Biochemist: The target is a glutaredoxin family protein from a Chloroflexota bacterium.

Target sequence: MSMKEVKIYSTPYCPWCKKTKKLLEDNGITYQDFDVAADRTAREEMISKAGQMAVPVIEIDGDFAIGYDEGWLTQKRGL

Starting minibinder: SERRERSILRSMLRFLRRFLRNEDGSVDEEELERILREIMDYLSEEDQEMQSMFILFMSLMLKRDMTRRDARMFVRQIERMLQ

Structural biologist: All the structures and binding outcomes here are computed predictions, not measurements.

Biochemist: Would skipping the Q48K, S52V, M73I mutant mean missing a better binder?

Structural biologist: No, predicted binding declines. In the starting binder, our parent, Gln48 and Ser52 hydrogen-bond to the backbone of target Tyr68 and Val55, respectively, while Met73 rests against target Ile47 and Met53. The mutant cannot be placed reliably, and I can't single out one mutation.

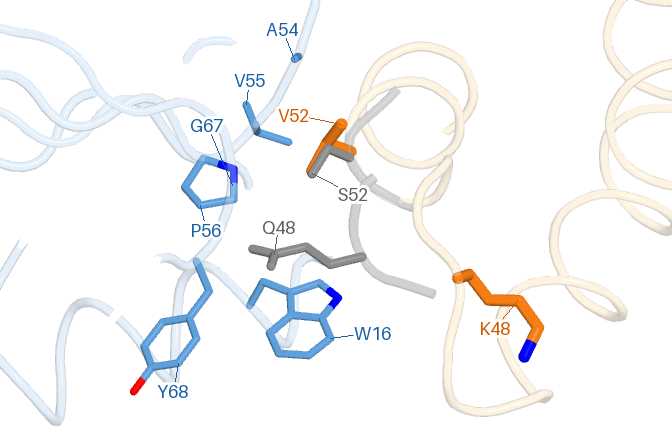
S52V and Q48K near target Trp16, Val55 and Tyr68, with old side chains gray, new ones orange and target residues blue. Here and below, any dashes link polar atoms that lie close in one sampled model; the text goes by what most predictions agree on, which may be fewer bonds.

Biochemist: Give me a call on L43F with S59A: keep, cut or indifferent?

Structural biologist: Keep; predicted binding improves greatly, making this the parent. In binder helix 3, Ala59 gives up serine's hydrogen bond to target Thr11 but still lies against it. Neither Leu43 nor Phe43, in helix 2, makes a consistent target contact here. Alanine may stabilize the helix, though either mutation could be responsible.

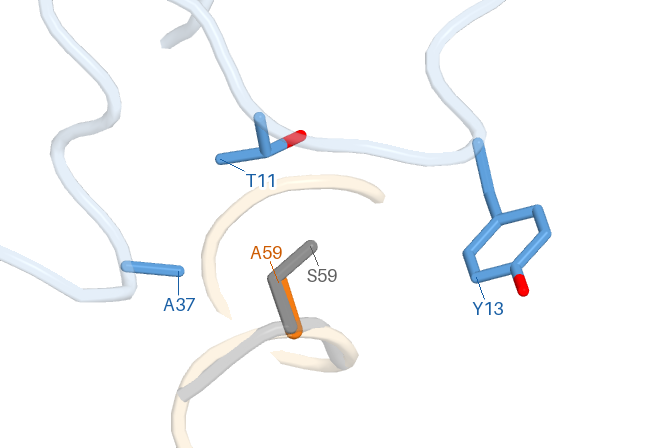
S59A beside target Thr11, Tyr13 and Ala37.

Biochemist: Does L56N with R69E strengthen binding?

Structural biologist: No, modelled binding gets much weaker. The parent's Leu56 sits against target Met53, Ala54 and Val55, whereas its Arg69 only grazes target Glu44. The mutant's placement is uncertain, but polar asparagine probably suits that hydrophobic patch poorly.

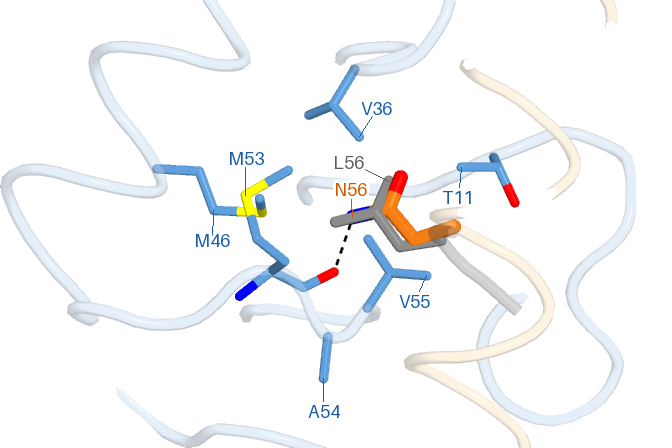
L56N among target Met53, Ala54 and Val55.

Biochemist: Rank E49Q with D70L against the parent.

Structural biologist: The parent is predicted to bind far more strongly. Its Asp70, in helix 4, forms a salt bridge with target Arg43, while its Glu49 just brushes target Gln52. No dependable complex emerges for the mutant, but leucine cannot pair with a charge, so I suspect D70L.

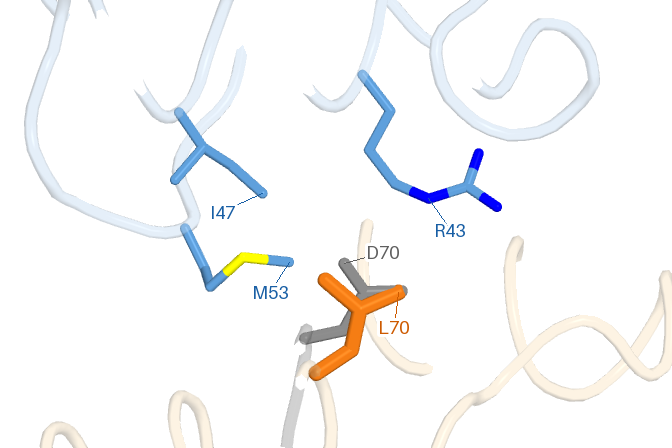
D70L near target Arg43, Ile47 and Met53.

Biochemist: Does the S52F, F74L mutant bind more tightly than the parent?

Structural biologist: No, much less tightly in the prediction. Binder Phe52 contacts target Thr11 and Met53 through Val55, but serine's hydrogen bonds are gone. Binder Leu74 hardly reaches target Met53, where phenylalanine packed, and binder Gln48 loses target Gly67 and Tyr68. The bulky new ring may force the binder to shift.

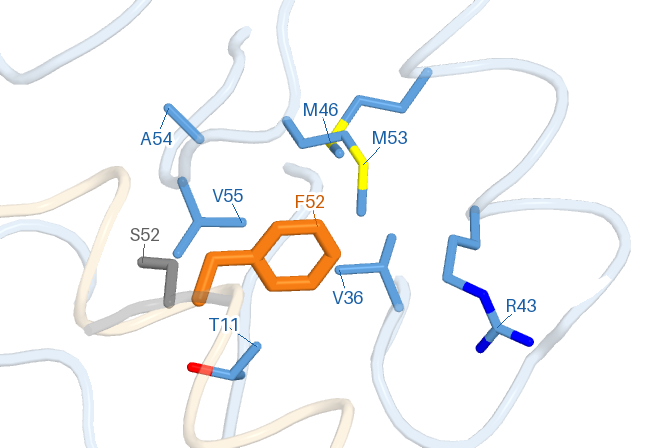
S52F near target Thr11, Met53 and Val55, with the old binder overlaid on the new pose.

Biochemist: Is R80Q worse at binding than the parent?

Structural biologist: No, it is predicted to be about equivalent, so the parent stays. Neither side chain at this helix 4 position engages the target consistently.

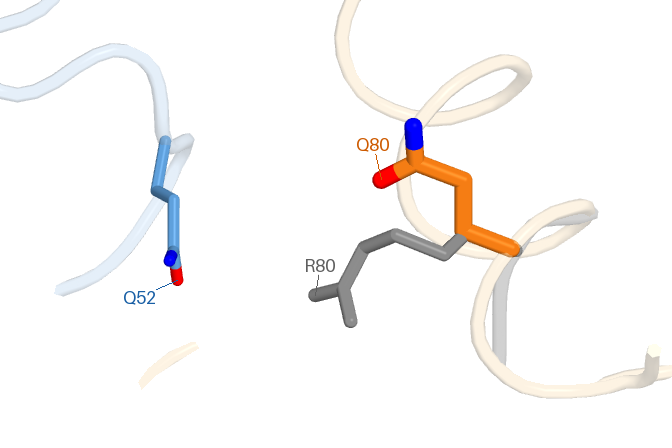
R80Q with target Gln52.

Biochemist: If I drop M53V with D70R, do I miss a better binder?

Structural biologist: No, computed binding falls sharply, with no trustworthy placement. The binder's own Met53 only skims target Met53 and Ala54. Its Asp70 pairs with target Arg43, so charge repulsion from the new arginine is a plausible cause.

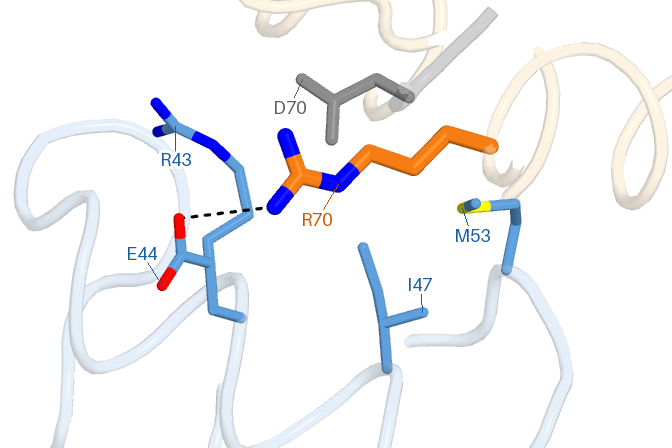
D70R near target Arg43, Glu44 and Met53.

Biochemist: Keep, cut or indifferent on M53Y?

Structural biologist: Cut; predicted binding worsens. Binder Tyr53 packs against target Ala54, which methionine only brushes, so the contacts don't explain the decline.

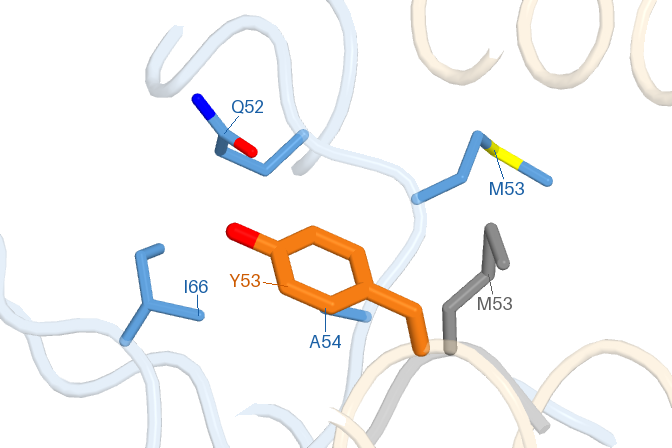
M53Y beside target Gln52, Met53 and Ala54.

Biochemist: Does Q77N strengthen binding?

Structural biologist: No, it is expected to weaken binding greatly. Binder Gln77 lies against target Gln52 and hydrogen-bonds to the backbone of target Met53. Asparagine, one carbon shorter, apparently cannot reach far enough for that bond. Binder Arg69 gains a hydrogen bond to target Ser48, but binder Leu56 loses target Ala54 and Val55, and binder Ala59 loses target Thr11.

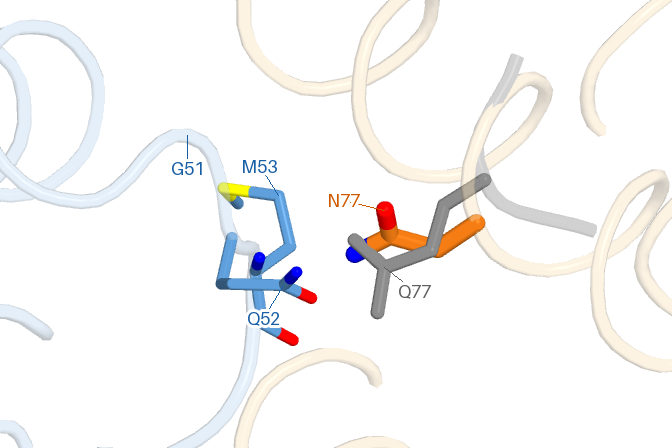
Q77N beside target Gly51, Gln52 and Met53.

Biochemist: Which binds more strongly, S52N or the parent?

Structural biologist: The mutant, by prediction, and it becomes the parent. Binder Asn52 keeps the backbone-to-backbone hydrogen bond with target Val55 and trades serine's side-chain bond for packing there. A modestly larger side chain may fit more snugly, although binder Asp70 loses its packing against target Arg43.

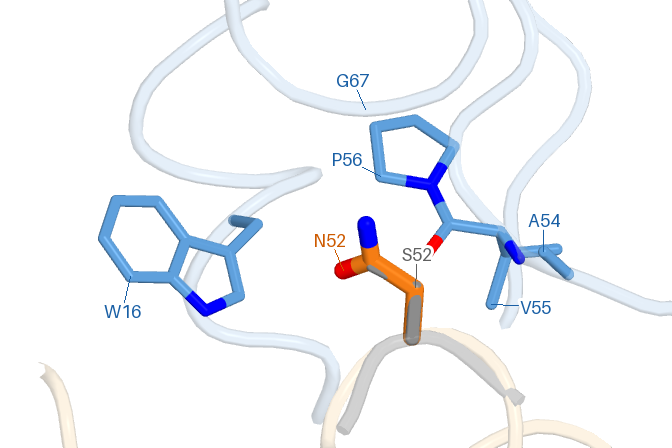
S52N near target Trp16, Val55 and Pro56.

Biochemist: Does the M53A, Q77D mutant bind more tightly?

Structural biologist: No, less tightly in the model. Binder Ala53 stays marginal, like methionine, and binder Asp77 retains the bond to the backbone of target Met53. However, binder Asn52 loses its backbone bond with target Val55, which may account for the decline.

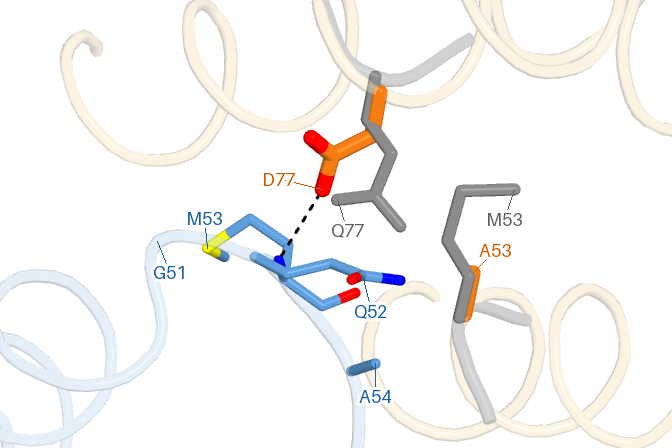
Q77D and M53A near target Gln52, Met53 and Ala54.

Biochemist: Is Y42H with Q77D worse than the parent?

Structural biologist: No, it is predicted to bind better, and both mutations carry forward. Binder Asp77 keeps glutamine's bond to target Met53 without its packing there. Neither Tyr42 nor His42, in binder helix 2, holds a target contact, so the contacts leave the gain unexplained.

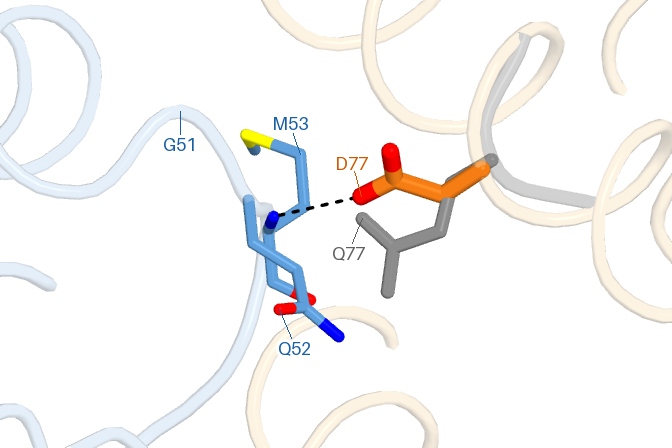
Q77D beside target Gly51, Gln52 and Met53.

Biochemist: Would dropping the S44D, I55S, L60I mutant cost me a better binder?

Structural biologist: Yes, predicted binding improves, so it is the new parent. Binder position 44 has no lasting target contact either way. Binder Ser55 keeps target Cys14 but loses Val55, and binder Ile60 keeps target Arg43 but loses Ala37. Binder Gln51 gains packing against target Trp16, which might compensate, but no single mutation can take the credit.

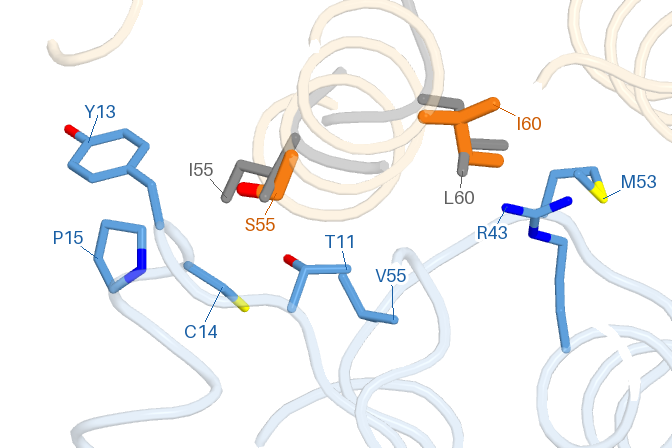
I55S and L60I near target Cys14, Arg43 and Val55.

Biochemist: What's your call on I60A with D70A?

Structural biologist: Cut; computed binding worsens greatly, and no clear binding arrangement emerges. The parent's Ile60 and Asp70 both hold target Arg43, by packing and by charge. Two alanines would probably give up both.

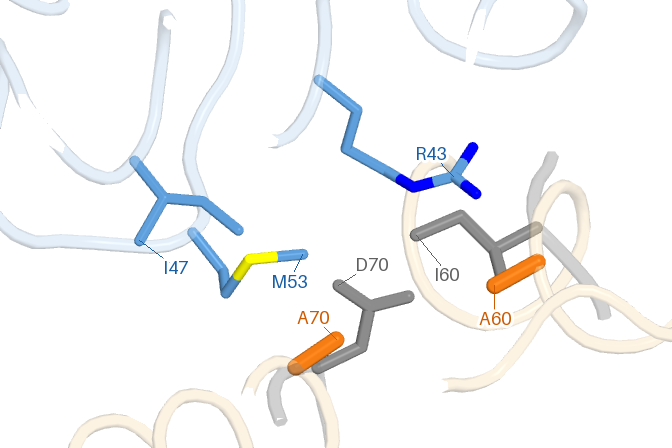
D70A and I60A near target Arg43, Ile47 and Met53.

Biochemist: Does Q48L strengthen binding?

Structural biologist: No, predicted binding gets weaker. Binder Gln48 nestles against target Trp16, Gly67 and Tyr68, hydrogen-bonding to the Tyr68 backbone. Leucine merely grazes Trp16, suggesting that this site favors a side chain able to make that bond.

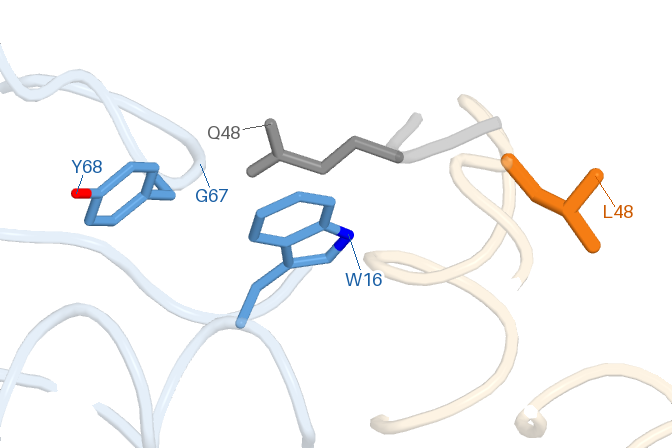
Q48L beside target Trp16, Gly67 and Tyr68.

Biochemist: Rank Q48E with D65V against the parent.

Structural biologist: They look equivalent in the predictions, so the parent stays. Binder Glu48 still contacts target Trp16 and bonds to the Tyr68 backbone. In the binder's loop, Val65 loses aspartate's salt bridges to target Arg40 and Arg43 but keeps its backbone bond to Arg43. Those bridges may be dispensable, or offset by new packing, such as binder Asn52 against target Trp16.

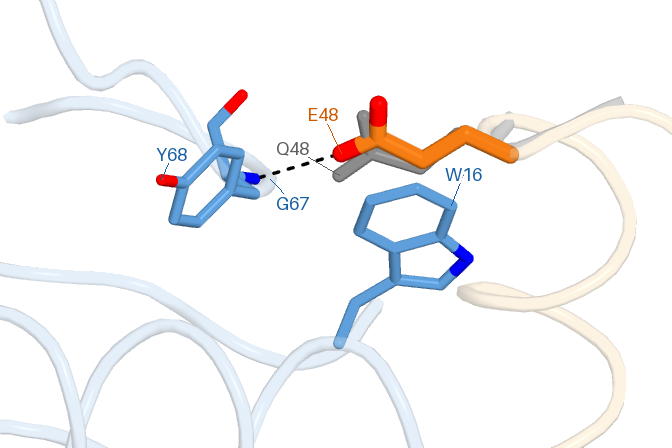
Q48E beside target Trp16, Gly67 and Tyr68.

Biochemist: Which design comes out best overall?

Structural biologist: The one carrying Y42H, L43F, S44D, S52N, I55S, S59A, L60I and Q77D. It is predicted to bind far better than the start, with a confidently modelled interface.

Final sequence: SERRERSILRSMLRFLRRFLRNEDGSVDEEELERILREIMDHFDEEDQEMQNMFSLFMAIMLKRDMTRRDARMFVRDIERMLQ

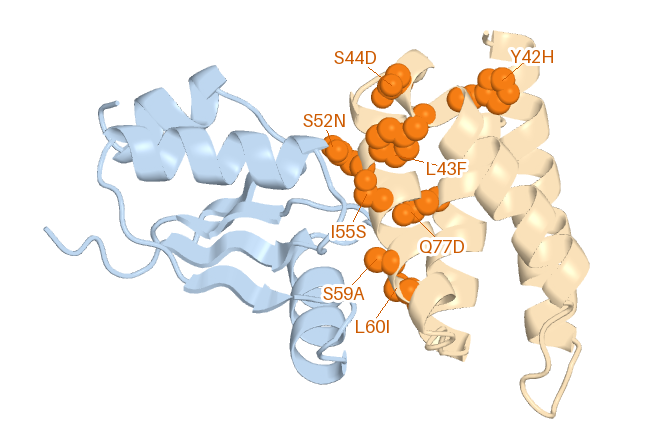
The final complex, with the target pale blue, the binder pale orange and side chains that differ from the start as orange spheres.

Biochemist: So what does this target want from a binder?

Structural biologist: The predictions favor hydrogen bonds to its exposed backbone, from binder Gln48, Asn52 and Asp77 to target Tyr68, Val55 and Met53, respectively. They also favor hydrophobic binder residues Leu56, Met73 and Phe74 around target Met53, and binder Asp70 and Ile60 against target Arg43. Small Ala59 suits target Thr11, and in the final model binder Phe43 rests on target Tyr13 and Pro15, though their contributions aren't separated.

On the binder, single mutations argue against leucine at 48, tyrosine at 53 and asparagine at 77. Combined mutations suggest, less firmly, avoiding a bulky ring at 52, a polar residue at 56 and loss of the negative charge at 70.